Notebook: changes to a small helical binder for a DUF4142 domain protein

The target is a DUF4142 domain-containing protein from Sphingobacteriaceae.

Target sequence: MLLRIKQTTMDTQYSFQANLFSLNYWRIMQAFFCCWLLCTSCHKEDTGAYALSSEAFYAMAVSEQKYQQLLNEELSKITSHVRFPEIAKQRIEKSKKYMSELNSVVGVFAEDSSTAIGDENMERLIRLRKLAGDNFKKELVRMTIESDQQLISIHVRAVSPTGAKDPRLRDWAEQMMPTLTENLAEIQLLR
Starting binder sequence: MSKKTRKRLERVKKFLYSQMEDLEFAYEEVGKSDEDLQRFLKVLIFELAEIATGISRILKEDE

Structure prediction before any mutation:
Amino acid sequence: MLLRIKQTTMDTQYSFQANLFSLNYWRIMQAFFCCWLLCTSCHKEDTGAYALSSEAFYAMAVSEQKYQQLLNEELSKITSHVRFPEIAKQRIEKSKKYMSELNSVVGVFAEDSSTAIGDENMERLIRLRKLAGDNFKKELVRMTIESDQQLISIHVRAVSPTGAKDPRLRDWAEQMMPTLTENLAEIQLLR
Amino acid sequence: MSKKTRKRLERVKKFLYSQMEDLEFAYEEVGKSDEDLQRFLKVLIFELAEIATGISRILKEDE
């Protein structure tokens, strides 16, 4: 099993080597213990009302998917390492299936939405285009990792207690989590 | 697995999503004012998401 949590001082800002042995298990146990203490000392059950509209989820998901489509296109152009085009192809196919399923669950059949890539992601794209060679490749991978993490967060929000109002959307969002976490794990191998 | 064990795993998964929600709220509250804490909160959320996904896979394989 891949180690997911590791503290390093250099190029691993978002990557943790996962280790289900004593050190990583101890950290996971400590996190659960802290969360347990917070639950017993705070009353948090009053937030059970679902608050996330299908429209809000759709806008966030589509915006991130449009960003990822541009990132995946750039990954497909990196021919210096065969794994880049291979991973990009898989990600493009998964993105098409993701969008088809999302549209079906939300009931949107025409993509005439004015949903745009977010300003921060656009700024990242502008900065990326100023880079070349290995720096471009490293930054592209870092941006792709961050985007995968953002999409996972969007889905966590939908599945959360104050998440999606529509139970079909909530169930679909949870059903997609294995795909999203696999995407993140795969792109992290390109570091 | 037994029906009792299956229900326990489903309860743990639901609890994990509740904790991830609190961590997402904390992440939004911190914003960019404390980048180290912000990064730590994201790590926690992703670790919990991986665990919840693992539980979902175990439950699906039992079907």

The structures and the shifts in binding described here all came from computation; none was measured at the bench.

The first mutant carried Y17D, a change in helix 1 of the binder, made on the starting design, which served as the template. It is expected to be a far weaker binder, so the template stayed. Y17 had rested against V156 and V159 of the target, two nonpolar side chains. With D17 the model gave no binding pose it could be sure of. The likely reason is that a small, charged side chain is a poor replacement for an aromatic ring beside two valines.

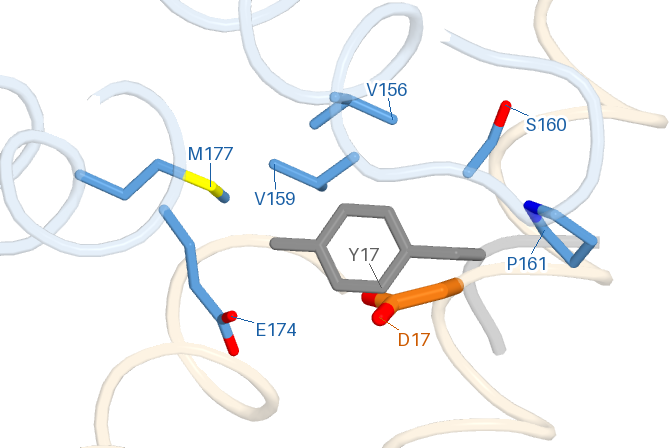
Y17D, with the old side chain in gray, the new one in orange and target residues V156, V159, S160, P161, E174 and M177 in blue. The close-ups each come from a single predicted structure, whose polar contacts are dashed; the text follows the consensus of the predictions, so the two can differ.

The second mutant carried V43S, in helix 2 of the binder. Predicted affinity held about level, and the template was kept. V43 had touched F16 of the target, a contact between nonpolar groups, and the smaller, polar S43 made no lasting contact of its own. The modelled pose moved a little, and the binder's E24 came to lie against the target's R157. That new contact may have made up for the lost one, which in any case seems to have counted for little.

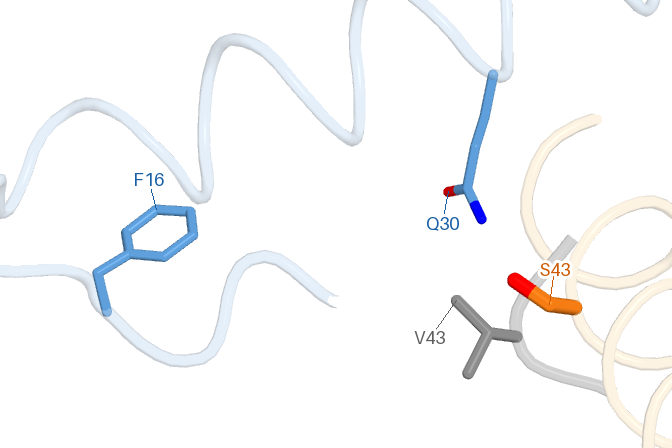
V43S, shown with target residues F16 and Q30.

Next came S18A, in helix 1. By the score it was neither superior nor inferior to the template, which was retained. S18 had sat against P161 of the target, and A18 did the same after a shift in the pose. Serine and alanine are close in size, and the serine had no hydrogen bond to the target to lose, which probably explains the level result.

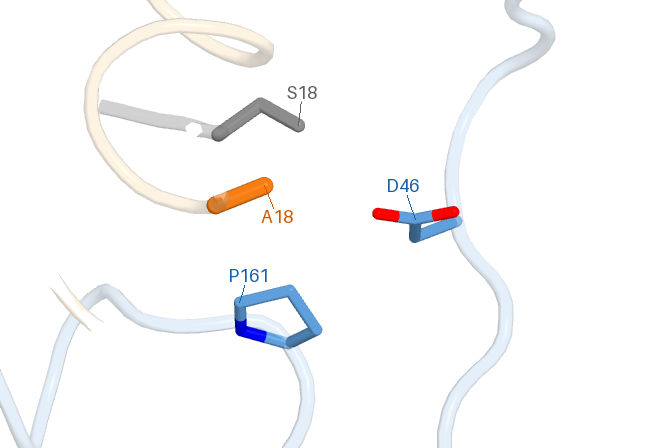
S18A, shown with target residues D46 and P161.

The fourth mutant combined Y17W + S18M + Q19I + E24Q, all in helix 1. Computed binding went down by a large margin, and the template did not change. Before the changes, Y17 lay on the target's V156 and V159, S18 lay on P161, E24 hydrogen-bonded to S153, and Q19 had no steady partner. Afterward no reliable pose was found, so there are no new contacts to compare. Three of the four replacements were bulkier than the originals, and crowding is one possible cause, but the set can't be pulled apart to blame any one of them.

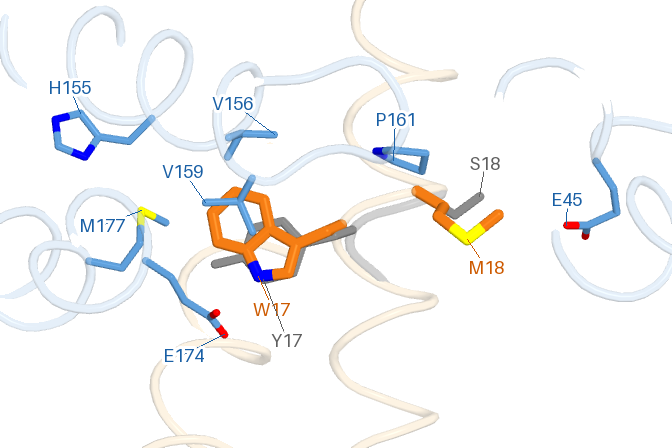
Y17W and S18M, with the mutant laid onto the earlier design's pose, near target residues E45, H155, V156, V159, P161, E174 and M177.

The fifth mutant carried E24R, again in helix 1. It is expected to be a stronger binder, by a plain margin, and it became the new template. On its own contacts this is surprising. E24 had hydrogen-bonded to S153 of the target, whereas R24 lost that bond and lay along the target's R157, which has the same charge. The gains were in helix 2, where T53 reached M177 of the target and R57 packed against P178 and hydrogen-bonded to its backbone. Those contacts may have outweighed the poor local match, though that is only an inference.

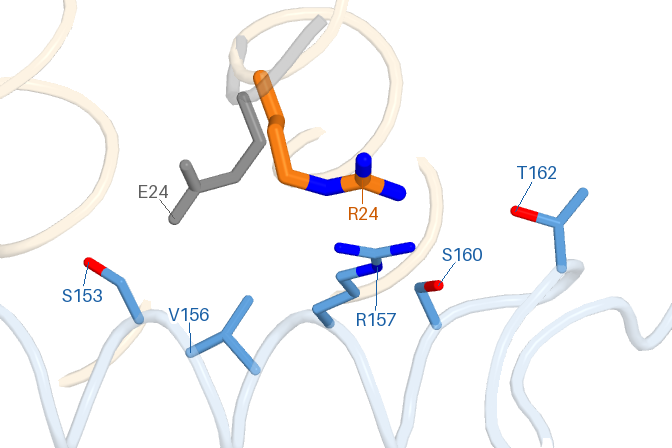
E24R, shown with target residues S153, V156, R157, S160 and T162.

On this template, Y17M was tried in helix 1. Predicted affinity fell far below the template's, which was kept. Y17 still lay on V156 and V159 of the target, and with M17 the model again settled on no trustworthy pose. Methionine is nonpolar and fairly long, so greasiness alone doesn't seem to be enough at this position. The aromatic ring of tyrosine probably matters too.

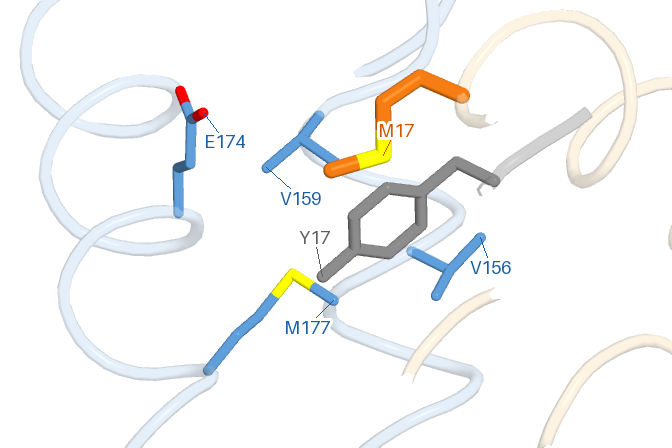
Y17M, shown with target residues V156, V159, E174 and M177.

K42M followed, in helix 2. The mutant is expected to be a much weaker binder, and the template stood. The size of the drop is hard to explain from the contacts, since K42 had only grazed Q149 of the target. No dependable pose was found for M42. Exchanging a charged side chain for a nonpolar one next to a polar glutamine may be part of the answer, but the model doesn't show how.

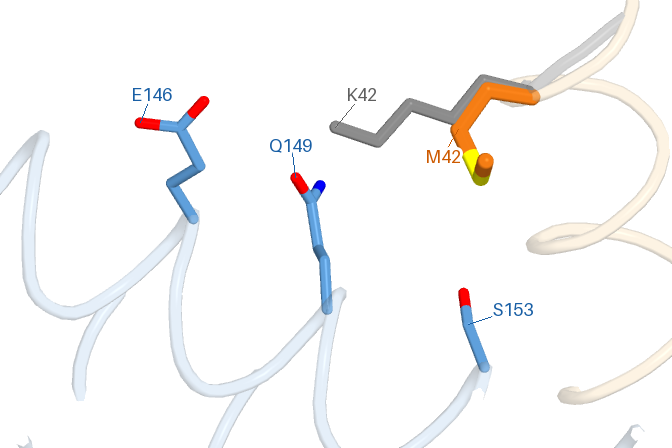
K42M, with the mutant laid onto the earlier design's pose, near target residues E146, Q149 and S153.

R57E, also in helix 2, reversed a charge. Computed binding dropped steeply, and the template was retained. R57 had packed on P178 of the target and hydrogen-bonded both to that residue's backbone and to T181. E57 still lay against P178 but made neither hydrogen bond. The binder's S56 picked up a hydrogen bond to the target's E174, which evidently wasn't enough. The loss of the arginine's two hydrogen bonds is the likeliest reason.

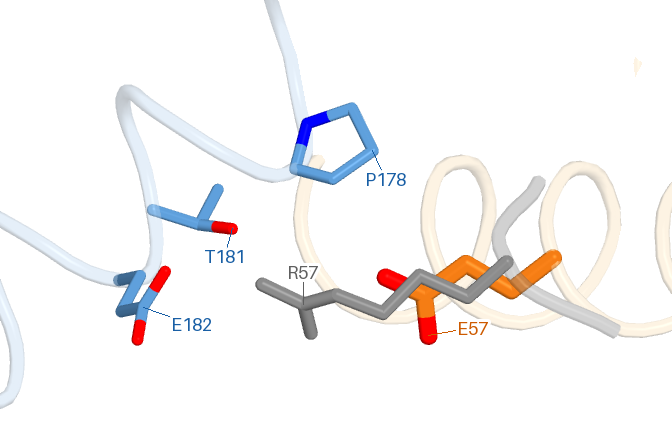
R57E, shown with target residues P178, T181 and E182.

The ninth mutant carried F46M, in helix 2. By the score it was superior by a wide margin, and it became the new template. The listed contacts hardly hint at this: F46 had packed on Q149 and I152 of the target, and M46 packed on the same two, while R57 lost its hydrogen bond to T181. Methionine is more flexible than phenylalanine and may fit better between a polar and a nonpolar neighbor, but the contacts alone don't account for so large a gain.

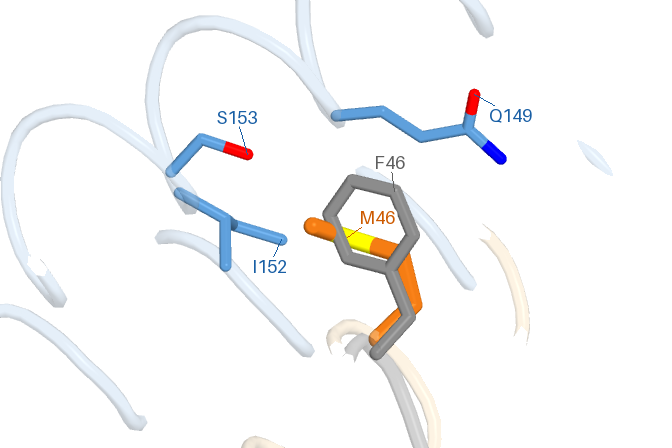
F46M, shown with target residues Q149, I152 and S153.

Then came a mutant with E21H + F25K in helix 1 and K42M + A49V in helix 2. It is predicted to bind far more weakly, and the template remained. E21 had been rich in contacts, with hydrogen bonds to S160, to T162 and to the backbone of T162, and packing on S160, P161 and T162 of the target. H21 kept only the packing on S160. F25, which had brushed T162, became a lysine with no steady contact. M42 touched Q149 and L184, and V49 touched M177 and T181. Elsewhere, Y17 left V156 and M46 left Q149. The lost hydrogen bonds at position 21 are a plausible cost, but with four changes at once none can be held responsible.

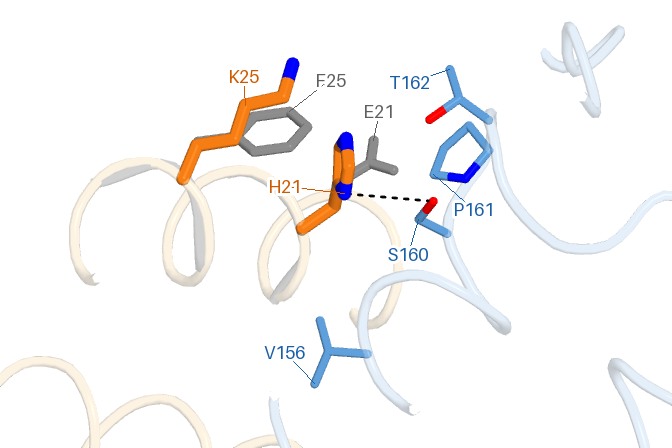
E21H and F25K, with the old binder laid onto the new pose, near target residues V156, S160, P161 and T162.

S56R was next, alone, in helix 2. Predicted affinity was essentially unchanged, and the template stayed in place. S56 had hydrogen-bonded to E174 of the target. R56 formed a salt bridge with that same glutamate and also packed on it and on Q175. Opposite charges suit each other here, but the arginine probably did a job the serine was already doing, so little was gained overall.

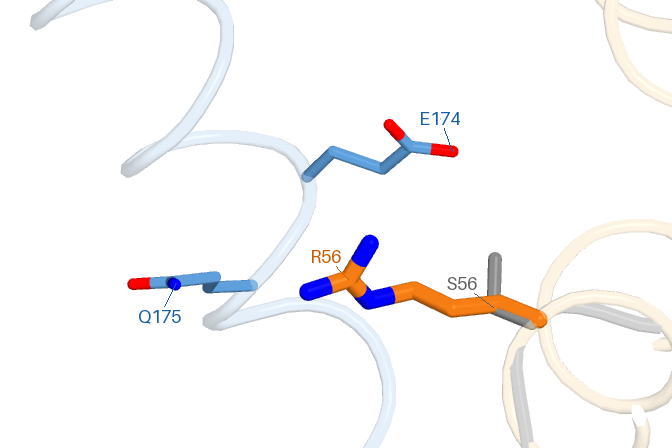
S56R, with the old binder laid onto the new pose, near target residues E174 and Q175.

K42W put the largest aromatic side chain at position 42 of helix 2. Computed binding went down sharply, and the template was kept. K42 had packed on Q149 of the target, and no convincing pose was found for W42. Like methionine, tryptophan lacks lysine's positive charge, and that shared loss is a reasonable guess at the cause.

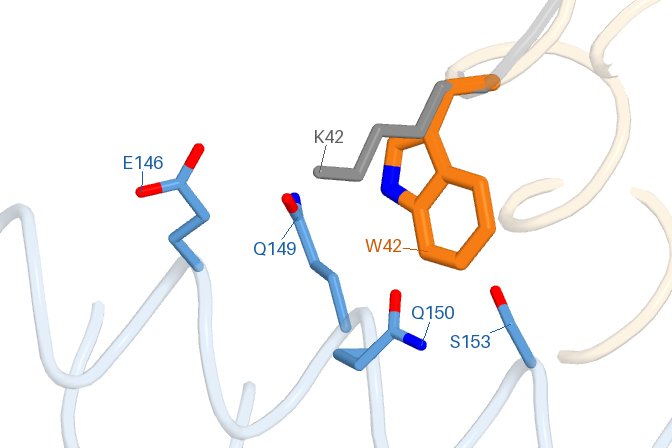
K42W, with the mutant laid onto the earlier design's pose, near target residues E146, Q149, Q150 and S153.

Another mutant of four changes combined R24E in helix 1 with A49V + T53I + S56R in helix 2. It is expected to bind more strongly, by a plain margin, and it became the new template. E24, the residue of the starting design, hydrogen-bonded to S153 of the target once more and no longer crowded R157 with a like charge. V49 packed on I152 and M177, where alanine had made only slight contact. I53 kept the threonine's contacts with M177 and P178 and added T181. R56 made salt bridges with D171 and E174. Beyond these sites, Y17 reached M177, K42 hydrogen-bonded to S153, and E50 packed on T181. Each local change looks sensible, but the gain belongs to the set. Only S56R had been tried alone, on the previous template, and there it made little difference.

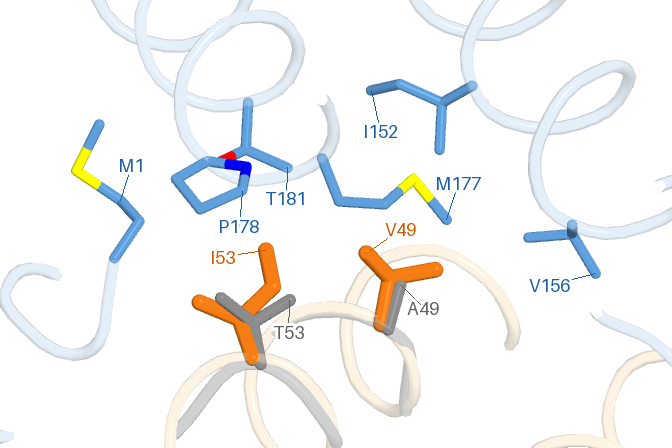
T53I and A49V, with the old binder laid onto the new pose, near target residues M1, I152, V156, M177, P178 and T181.

E21F, in helix 1, was tried on this new template. The mutant is inferior by the score, though not drastically, and the template held. E21 had its hydrogen bonds to S160 and T162 of the target, including one to the backbone of T162, along with packing on S160, P161 and T162. F21 packed on R157 and S160 and made no hydrogen bonds. The binder's Y17 also lost M177, and V49 lost I152. A nonpolar ring can't replace the hydrogen bonds of a carboxylate, which probably explains the drop.

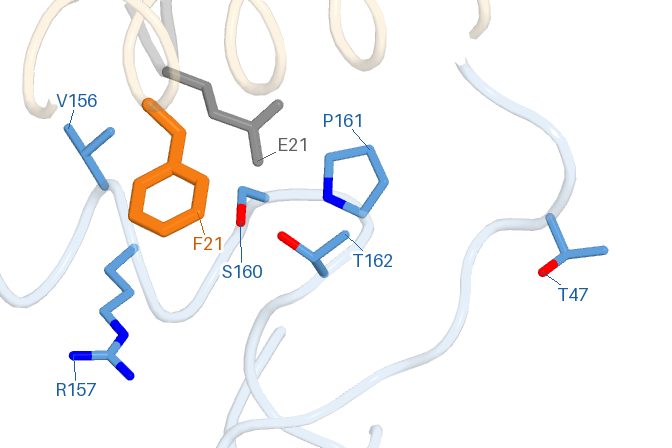
E21F, shown with target residues T47, V156, R157, S160, P161 and T162.

I53W, in helix 2, enlarged a nonpolar side chain. It is expected to be a weaker binder, again by a moderate step, and the template was retained. I53 had packed on M177, P178 and T181 of the target. W53 kept P178, lost the other two and touched Q175 instead. The binder's Q19 gained packing and a hydrogen bond with the target's W36, without rescuing the result. The indole is probably too large to settle where isoleucine did.

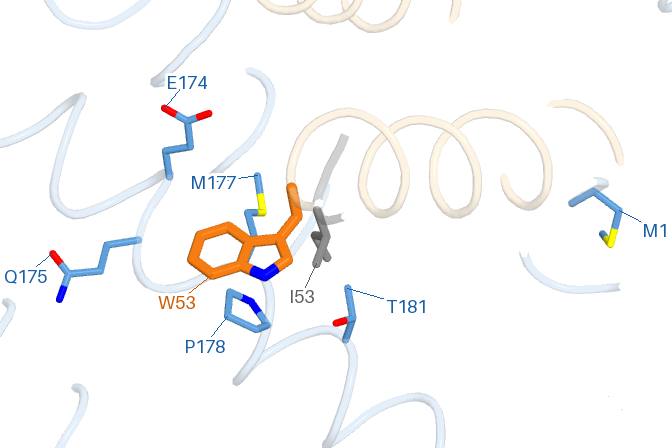
I53W, shown with target residues M1, E174, Q175, M177, P178 and T181.

With E28D, in helix 1, the charge stayed and the side chain became shorter. Predicted affinity barely moved, and the template was kept. E28 had formed a salt bridge with R157 of the target, and D28 made no steady contact, probably because it is one carbon shorter. That the loss cost so little suggests the salt bridge contributed little to the computed binding.

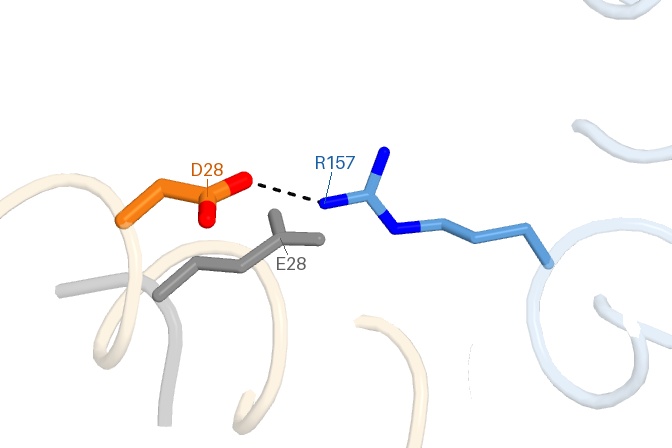
E28D, shown with target residue R157.

S18A was then repeated on the current template. Computed binding again came out level, and the template did not change. S18 packed on P161 of the target, and so did A18, just as on the starting design. The serine's hydroxyl seems to add nothing noticeable here.

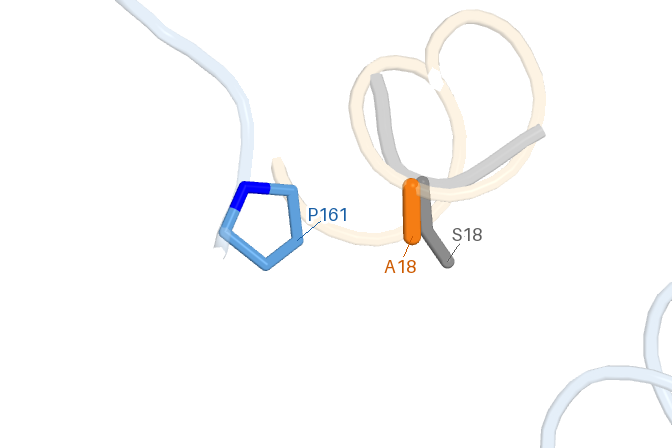
S18A on the later template, shown with target residue P161.

The best design overall is therefore the mutant that brought in R24E + A49V + T53I + S56R. Relative to the starting design it carries F46M, A49V, T53I and S56R, with position 24 back to its original glutamate. It is predicted to bind far more strongly than the start.

Final binder sequence: MSKKTRKRLERVKKFLYSQMEDLEFAYEEVGKSDEDLQRFLKVLIMELVEIAIGIRRILKEDE

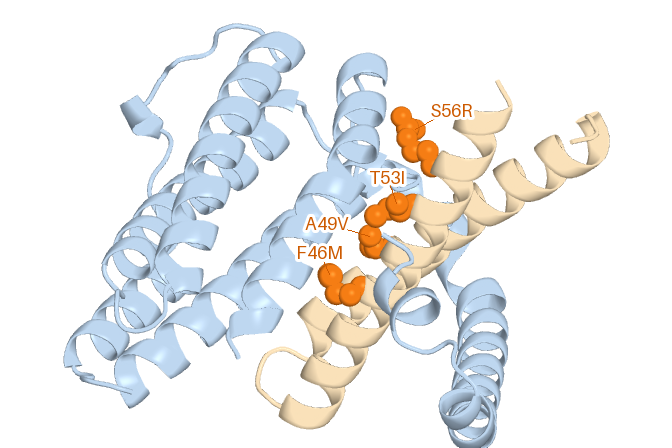
The whole final complex, with the target in pale blue, the binder in pale orange and the side chains that differ from the start as orange spheres.

Taken together, the predictions favor a binder that sets two helices against this target and matches each patch with its own chemistry. In helix 1, position 17 faces V156, V159, E174 and M177 of the target and calls for tyrosine: aspartate and methionine each failed alone, and tryptophan failed in company. Position 21 wants glutamate, for its hydrogen bonds at S160 and T162. Phenylalanine was worse there, and histidine appeared only in a losing set. Position 18 needs just a small side chain beside P161. Position 24 is less settled, since arginine helped on the starting design, yet glutamate returned as part of a better set.

In helix 2, position 42 should stay lysine, near Q149 and S153, because methionine and tryptophan were both costly. Position 46 favors methionine over phenylalanine against Q149 and I152. Medium-sized nonpolar side chains look suitable at 49 and 53, facing I152, M177, P178 and T181. Isoleucine outdid tryptophan at 53, but valine at 49 was never tested alone and appeared in a losing set as well as the winning one. Arginine at 56 pairs well with the acidic D171 and E174, though its separate benefit looked negligible. Reversing the charge at 57 is best avoided. The contacts of V43 with F16 and of E28 with R157 seem dispensable, a reminder that a contact seen in a model isn't always one that the predicted binding depends on.